Biochemist: The target is a bacterial 2-iminobutanoate/2-iminopropanoate deaminase: MNQAVHHPELRCENSSEISRPGGHYSHVCMGAGQVFISGQLPIRSDGSQLNDASFEDQARQVLANVDACLACAGVERKNLMQVRIYVTDINNWPAFNALYAEWLGAHRPARAVAGVAQLHFGFAVEVEAVALL

The starting antibody Fv is: VH: EVQLQESGPSLVKPSQTLSLTCSVTGDSVSRRSWSWIRKFPGNKLEYMGYIYSPGDTEYHPSLKSRISITRDTSKNQYYLQLNSVTTEDTATYYCARFTGDYWGQGTSVTVSS VL: DIVLTQSPATLSVTPGDSVSLSCRASQSVMTGLHWYQQKSHESPRLLIKYANQLESGIPSRFSGSGSGTDFTLSINSVETEDFGMYFCQQHLEEPPTFGGGTKLEIK

Predicted starting complex, target first:
């Protein structure tokens, strides 16, 4: 485990269950009793991109990647406090909501869903989140 | 290929408990969400409830006091239990994947003395 | 509960006709409206999800349109295998609800 140079209380880590970060970020950062999960895109652990897949397949992969981030931090879906969802077509909101509810069950953390002009690589959906450590 | 099959009694007496099993092949009961839906005489469909992937349940409000949906991940099955049945519970009962893309064949249940 | 009203209750047609089936929701369900076919002695079969998305394996003569409260299932050139019941279903709001159905029958 590499230690952060700046703060002993700050810990930033990458999950082995997700492809390596494609830029200057970590999958998760933990501190102040919280877990911050970087925006997850529909990319499989082997790096293959689902930009040509259905919205539903992309959304399921994104939620699986959020699971991997939660596991990396040692927390569970029930620890989610805030979830932010970005979609390139807001008409996919009902489909996302159904998959999201299936994924979360009875837990209902704070949430925002926004339509955005585009996402990297032409993806349809991205999710970032905050959880309680 | 995902397949669902209902099993259980075809005749239940009033005030008893209706218990049905859905056996799932080709998919994991714990990785998806699963529903019970029934069709009354006269072609009326009612969405009874479902069990989410994490194991939580959601029930139709009119059934909430007497319905239970559970699962056994080791057998890859999920179950319907409907207590205190009346003749009004006579229907064909379907298990289905939550997204509606796979259904069982349906099982006819008559509630009668 | 969101009430879905389907019309007409029965539609009698000759194979080759093009038809439209209506589903009206008592309040907006956005695009969270789905269409099922049920033939005699069969389970429901998903045709259209999210108002206008054709399910894999469903013939292209089926299409869906609408959003909010007014939805249409269209069948272009009805085939003999298409006769049966058609149901709309919403799951934007709890509890999920079905319409009363439209029977498509041979004239």
């Amino acid at each position: 485990m590499n230690q952060a140079v700046h703060h002993p209380e700050l810990r930033c880590e990458n999950s082995s269950e997700i492809s390596r970060p494609g830029g200057h970020y970590s999958h998760v950062c933990m501190g102040a009793g919280q877990v911050f999960i970087s925006g997850q895109l529909p990319i499989r652990s082997d790096g293959s991109q689902l930009n040509d897949a259905s919205f539903e397949d992309q959304a399921r992969q994104v939620l699986a990647n959020v699971d991997a981030c939660l596991a990396c931090a040692g927390v569970e879906r029930k620890n989610l406090m805030q979830v932010r969802i970005y979609v390139t077509d807001i008409n996919n909101w009902p489909a996302f909501n159904a998959l999201y509810a299936e994924w979360l069950g009875a837990h209902r953390p704070a949430r925002a869903v926004a339509g955005v002009a585009q996402l990297h690589f032409g993806f349809a959906v991205e999710v970032e989140a905050v959880a309680l450590l | 290929e995902v397949q669902l099959q209902e099993s259980g009694p075809s005749l239940v007496k009033p005030s008893q408990t209706l218990s049905l099993t859905c056996s799932v092949t080709g998919d994991s009961v714990s990785r998806r969400s699963w529903s019970w839906i029934r069709k009354f005489p006269g072609n009326k469909l009612e969405y009874m409830g479902y069990i989410y992937s994490p194991g939580d349940t959601e029930y139709h409000p009119s059934l909430k006091s007497r319905i239970s949906i559970t699962r056994d991940t080791s057998k890859n099955q999920y179950y319907l239990q409907l207590n205190s049945v009346t003749t009004e519970d006579t229907a064909t009962y379907y298990c289905a994947r939550f997204t509606g893309d796979y259904w069982g064949q349906g099982t006819s249940v008559t509630v009668s003395s | 509960d969101i009430v879905l009203t389907q019309s007409p209750a029965t539609l009698s047609v000759t194979p080759g006709d093009s038809v439209s089936l209506s589903c009206r929701a008592s309040q907006s369900v956005m695009t969270g409206l789905h269409w099922y076919q049920q033939k005699s002695h069969e389970s429901p079969r998903l045709l259209i999800k999210y108002a206008n998305q054709l399910e894999s394996g469903i013939p292209s003569r089926f299409s869906g349109s609408g959003s909010g409260t007014d939805f249409t299932l269209s069948i272009n050139s009805v085939e003999t295998e298409d006769f049966g019941m058609y149901f709309c279903q919403q799951h934007l709001e709890e509890p999920p609800t079905f319409g009363g159905g439209t029977k498509l029958e041979i004239k």

Structural biologist: All structures and binding effects here are model predictions, so experiments might show something different.

Biochemist: Numbering sequentially along each chain, we begin with VH P54A/F98M. What is the net effect on binding?

Structural biologist: None is predicted, so the starting design remains the current lead. VH Pro54 rests against the target's Trp103 and Gly105, which alanine no longer holds. VH Phe98 lies against target Glu102, whereas methionine only grazes it and Ala98. A new hydrogen bond from VH Ser53 to the Glu102 backbone may offset those losses.

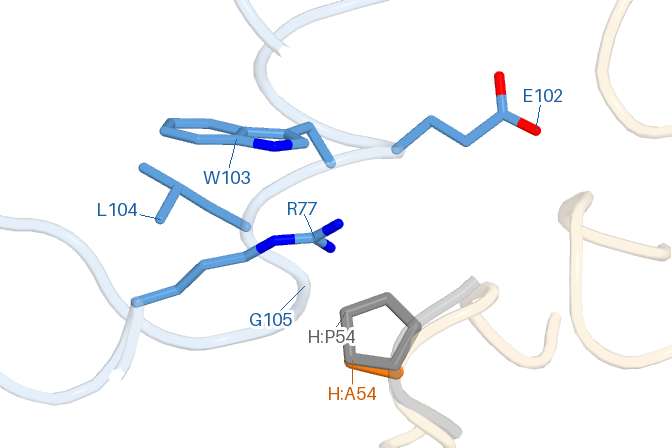
VH P54A near target Trp103 and Gly105, with the old side chain gray, the new one orange and target residues blue. Dashes in these pictures mark polar contacts in a single prediction; some don't hold up in repeat predictions, and the text doesn't count them.

Biochemist: Would VH Y52I/F98L with VL L92V be preferred over the current lead?

Structural biologist: No, the lead is predicted to bind far better. VH Tyr52 covers the target's Ala101, Glu102 and Gly105, VH Phe98 meets Glu102, and VL Leu92 sits on Trp93 and Pro94. All become smaller aliphatic residues, which may leave gaps, but the variant cannot be placed reliably and no single mutation can be blamed.

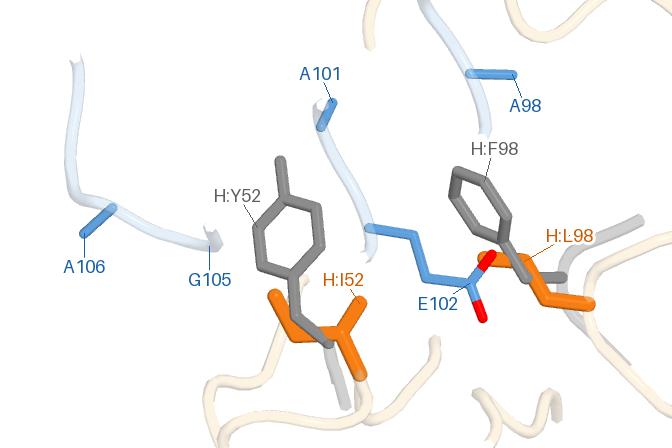
VH Y52I/F98L beside target Ala101, Glu102 and Gly105.

Biochemist: Is the antibody a worse binder after VH P54Y?

Structural biologist: Yes, far worse in the prediction. This mutation alone replaces the proline touching target Trp103 and Gly105, and leaves no dependable binding geometry. Tyrosine may fit this spot in CDR-H2 poorly, but there are no new contacts to tell us why.

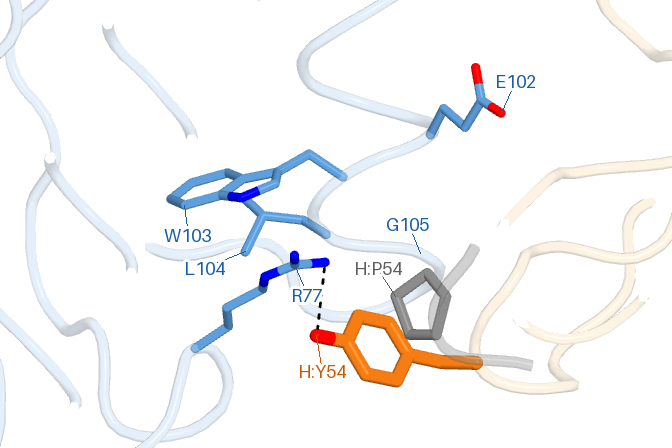
VH P54Y near target Arg77, Trp103 and Gly105.

Biochemist: What is the net effect of VH P54M with VL H91R?

Structural biologist: A predicted gain, and this becomes the current lead. VH Met54 trades proline's contacts for the target's Arg77 and Leu104, where a flexible nonpolar chain plausibly suits leucine and the hydrocarbon stem of arginine. VL position 91 has no lasting contact before or after, and VL Leu92 loses target Trp93. Methionine offers the more visible explanation, but the pair shares the credit.

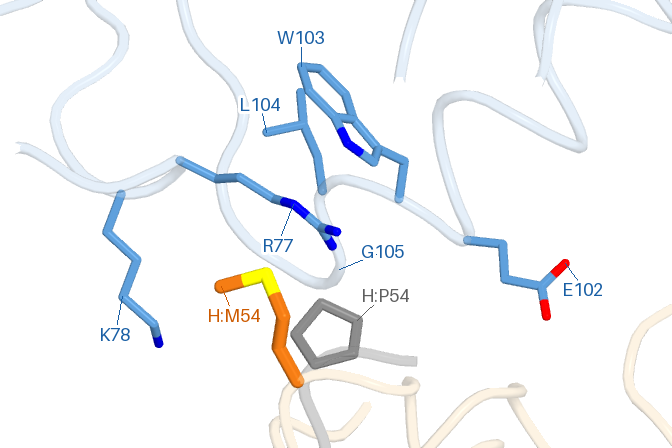
VH P54M with target Arg77, Leu104 and Gly105.

Biochemist: Would VH Y52L with VL V29T/G32D be preferred?

Structural biologist: No, the lead is strongly favored for predicted binding. The VH Tyr52 ring is removed from target Ala101, Glu102 and Gly105, while VL Val29 and Gly32, which just brush target Pro94, turn polar and charged respectively. Either region could be responsible, since the variant has no trustworthy placement.

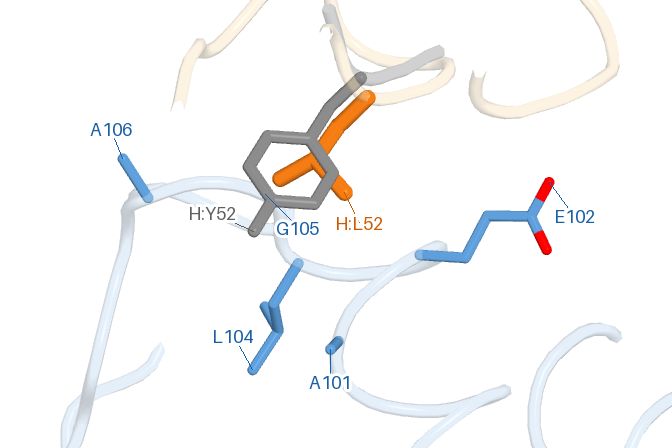
VH Y52L laid onto the earlier design's pose, near target Ala101, Glu102 and Gly105.

Biochemist: Does VH Y52L with VL T31D make a worse binder?

Structural biologist: Yes, a much worse one is predicted, again with uncertain geometry. Besides losing the same ring, it replaces VL Thr31, which touches the target's Asn91 and hydrogen-bonds to its backbone. Aspartate cannot donate a hydrogen bond as threonine can, so that may contribute too.

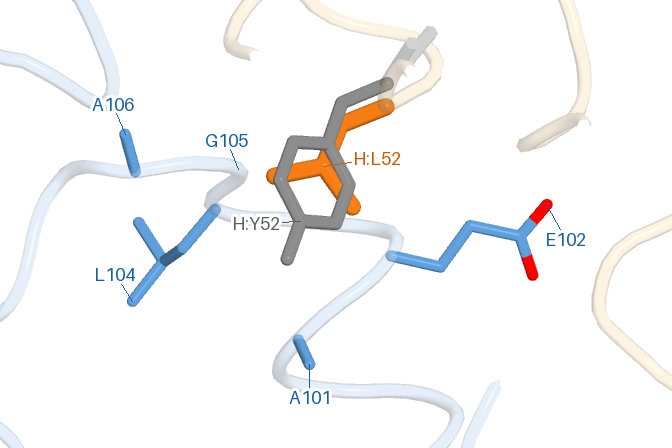
VH Y52L laid onto the earlier design's pose, beside target Glu102, Gly105 and Ala106.

Biochemist: What does VH T57W with VL G32Y do overall?

Structural biologist: It gives a large predicted loss. VH Thr57 only skims the target's Ala106, and VL Gly32 its Pro94. Large rings might crowd the interface or distort the loops, though with no credible complex that is an inference. A light contact need not mean spare room.

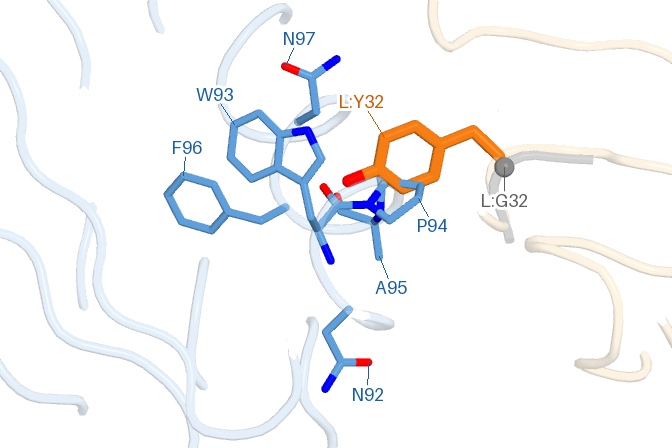
VL G32Y laid onto the earlier design's pose, near target Trp93, Pro94 and Ala95.

Biochemist: Would VH Y52F/T99S be preferred over the lead?

Structural biologist: No, neither is predicted to bind better, so the lead stays. VH Phe52 covers the same target Ala101, Glu102 and Gly105 as tyrosine, and VH Ser99 gives up only a faint touch on Glu102. The hydroxyl at 52 looks dispensable. The flat ring probably matters more, since it can lie close against a glycine and the neighboring backbone.

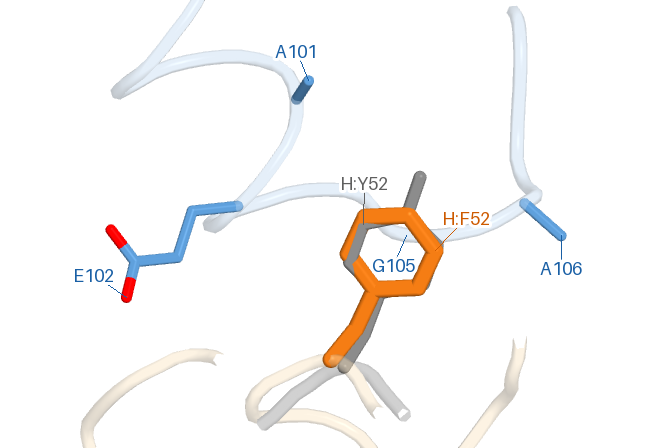
VH Y52F against target Ala101, Glu102 and Gly105.

Biochemist: Is it a worse binder after VH S33A?

Structural biologist: No, it is predicted to bind better, and we carry this forward. Like serine, VH Ala33 touches the target's Glu102 and hydrogen-bonds to it through its own backbone, so the hydroxyl is not needed for that bond. Nearby, VH Arg32 gains packing against target Arg60 and Glu102, and VH Ser53 gains a hydrogen bond to Arg77. Alanine may let the loops settle more closely.

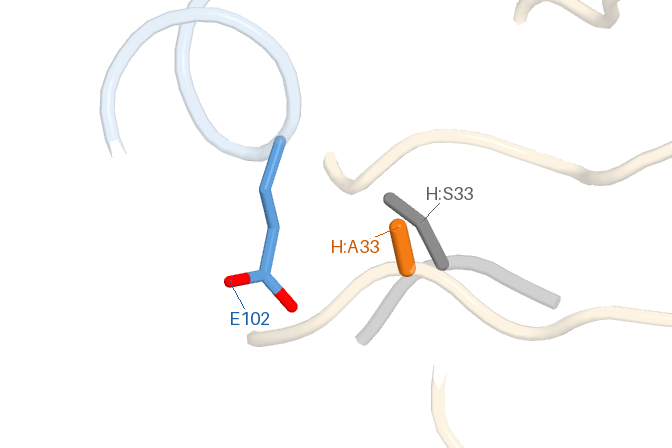
VH S33A beside target Glu102.

Biochemist: What is the net effect of VH M54F/E58D with VL A51V?

Structural biologist: A net gain in predicted binding, and all three join the current lead. VH Phe54 keeps target Arg77 but lets go of Lys78 and Leu104, which methionine touches in the previous lead. VH Asp58 preserves glutamate's salt bridge to target Arg108 with a shorter chain, and VL position 51 stays out of steady contact.

Elsewhere, VH Asp56 gains packing on the target's Ala106 and VL Met30 on Ile90, while VH Arg32 loses its recent packing and VH Tyr52 loses Ala101. This mixed exchange singles out no mutation. Phenylalanine's acceptance does suggest that ring size alone cannot explain P54Y, although the backgrounds differ.

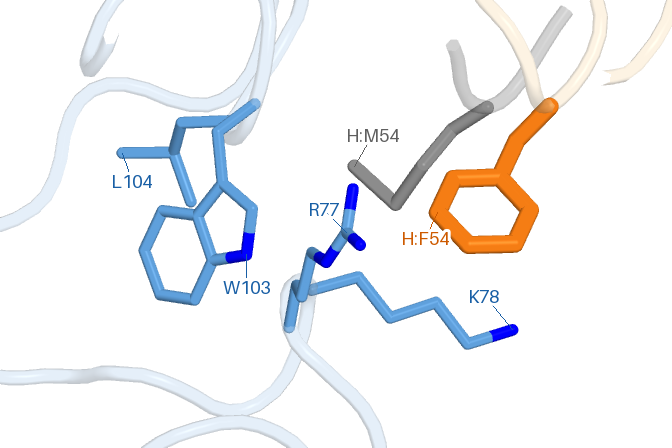
VH M54F near target Arg77, Lys78 and Leu104.

Biochemist: Would VH F54M/T99S with VL E55L be preferred?

Structural biologist: No, predicted binding is level, and the lead stands. Methionine at VH 54 meets target Arg77 as phenylalanine does, VH Ser99 drops the marginal Glu102 contact, and neither residue at VL 55 holds the target. VH Arg32 is no longer close to the like-charged target Arg60, without evident benefit.

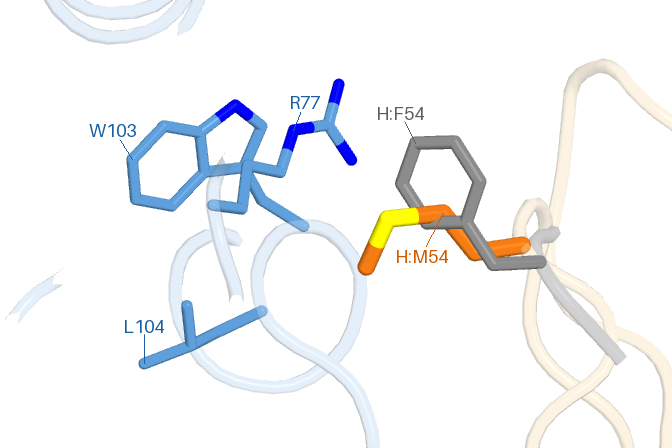
VH F54M beside target Arg77, Trp103 and Leu104.

Biochemist: Does VH R31S leave a worse binder?

Structural biologist: No, it is expected to bind about the same, and is not kept. Neither arginine nor serine at this CDR-H1 position makes a stable target contact, so the charge seems to contribute little.

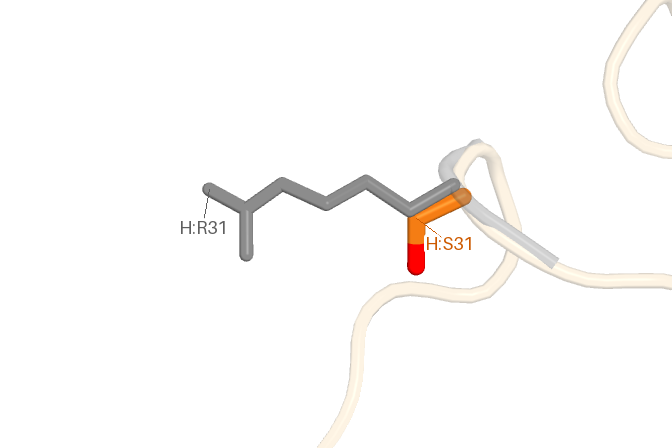
VH R31S, with no target residue close enough to be drawn.

Biochemist: And the net effect of VH R31S/F54M/T99S together?

Structural biologist: No net effect is predicted, and the lead is unchanged. VH position 31 stays clear, position 54 still rests on target Arg77, and position 99 loses its slight Glu102 contact. Methionine again looks as good as phenylalanine, hinting that the earlier gain owes more to VH E58D or VL A51V.

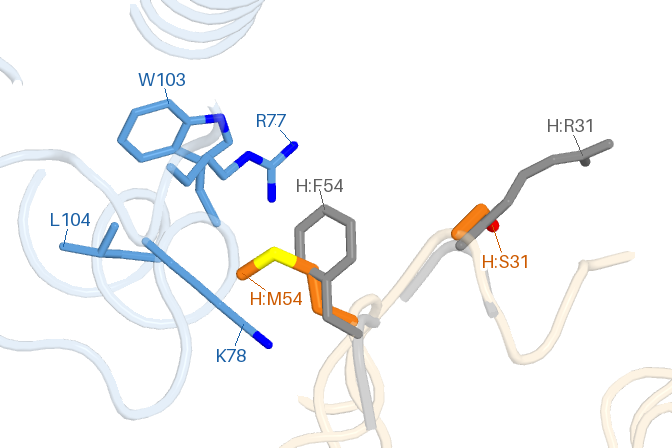
VH F54M/R31S, shown with target Arg77, Lys78 and Leu104.

Biochemist: Would VH F54D be preferred?

Structural biologist: No, the lead is predicted to bind better. VH Asp54 gives up packing on the target's Arg77 for a salt bridge to Lys78. VH Asp56 also pairs with Lys78, and loses its hydrogen bond to the target's Ala106 backbone. The new charge pairs apparently do not repay those losses, perhaps because charged groups are costly to strip of water.

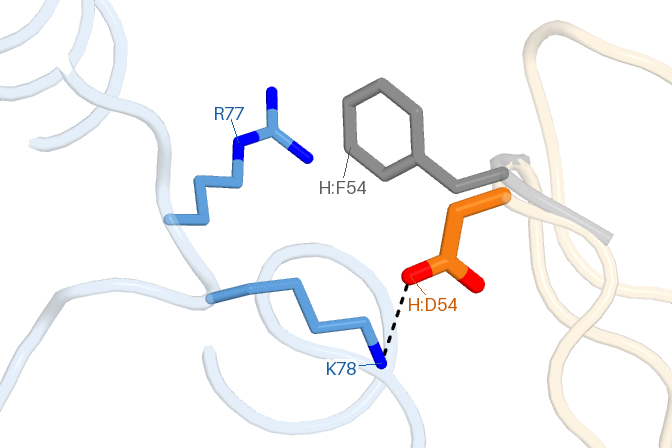
VH F54D beside target Arg77 and Lys78.

Biochemist: Is the antibody a worse binder with VH F98Q?

Structural biologist: Yes, predicted binding is far weaker. In CDR-H3, VH Phe98 lies against the target's Ala101 and Glu102, while glutamine holds no steady contact. Since methionine is tolerated in the first round, alongside P54A, the need is probably for nonpolar bulk and not strictly a ring.

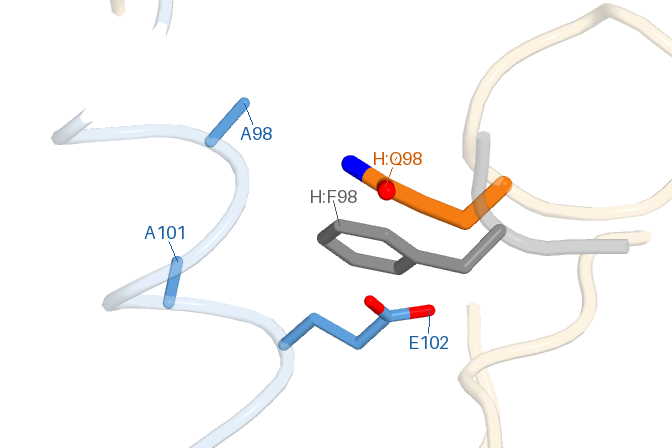
VH F98Q near target Ala98, Ala101 and Glu102.

Biochemist: What is the net effect of VH Y52L/D56N/T57H?

Structural biologist: A large predicted loss, with no reliable binding arrangement. In the lead, VH Tyr52 covers target Glu102, Gly105 and Ala106, VH Asp56 touches Ala106 and hydrogen-bonds to its backbone, and VH Thr57 grazes it. Every variant lacking a ring at 52 fares badly, though each has other mutations that could contribute.

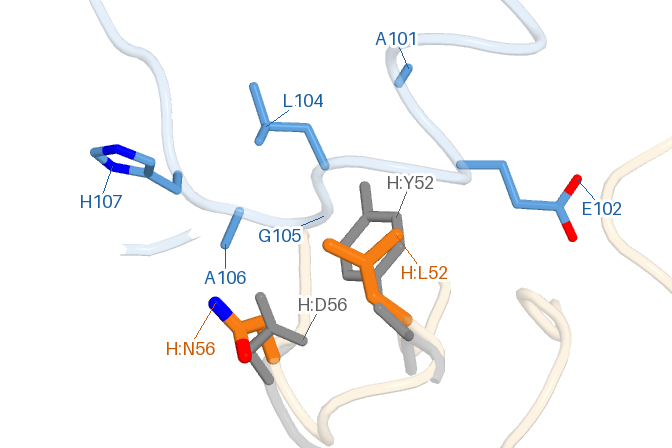
VH Y52L/D56N laid onto the earlier design's pose, near target Glu102, Gly105 and Ala106.

Biochemist: Would VH R31S/T99S be preferred over the lead?

Structural biologist: No, the two are predicted to bind about equally. VH position 31 remains away from the target, and VH Ser99 sheds only threonine's glancing contact with target Glu102. Both positions seem peripheral.

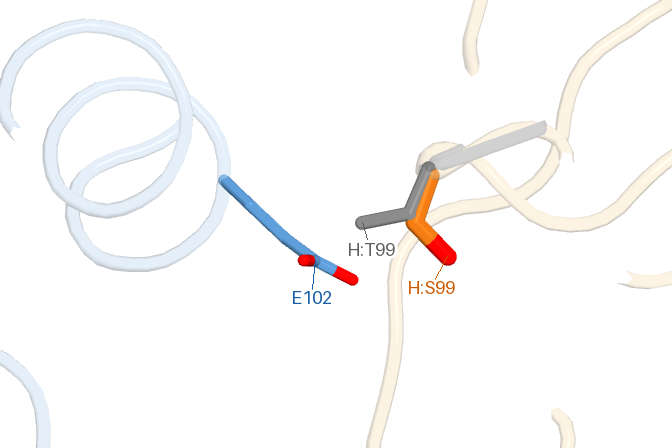
VH T99S near target Glu102.

Biochemist: Which design comes out best, then?

Structural biologist: The lead from round ten, with VH S33A/P54F/E58D and VL A51V/H91R. It is predicted to bind far better than the start, although its modelled interface is only moderately confident.

Its sequence is: VH: EVQLQESGPSLVKPSQTLSLTCSVTGDSVSRRAWSWIRKFPGNKLEYMGYIYSFGDTDYHPSLKSRISITRDTSKNQYYLQLNSVTTEDTATYYCARFTGDYWGQGTSVTVSS VL: DIVLTQSPATLSVTPGDSVSLSCRASQSVMTGLHWYQQKSHESPRLLIKYVNQLESGIPSRFSGSGSGTDFTLSINSVETEDFGMYFCQQRLEEPPTFGGGTKLEIK

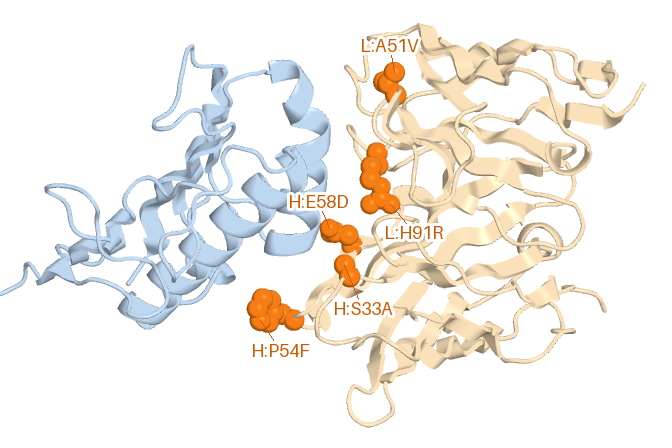
The whole final complex, with the target pale blue, the binder pale orange and side chains that differ from the start as orange spheres.

Biochemist: What does this target want from a binder?

Structural biologist: The predictions favor close coverage of the target's helix end at Ala101 and Glu102 and the following loop at Gly105 and Ala106. That means an aromatic ring at VH 52, a large nonpolar residue at VH 98, and alanine over serine at VH 33. Phenylalanine or methionine suits VH 54, against target Arg77.

Around that core, the best model has VH Asp56 hydrogen-bonding to the target's Ala106 backbone, and salt bridges from VH Arg32 to Glu102, VH Asp58 to Arg108, and VL Lys49 to Glu56. VL Met30, Tyr50 and Leu92 cover the target's nonpolar patch of Ile90, Trp93, Pro94 and Ala95, while VL Thr31 bonds to the Asn91 backbone. The individual worth of these contacts is less certain.

The predictions argue against glutamine at VH 98 and aspartate or tyrosine at VH 54. More tentatively, because those mutations come in combinations, they disfavor aliphatic residues at VH 52 and larger side chains at VH 57 or VL 32. Overall, they favor preserving snug packing over trading it for extra salt bridges.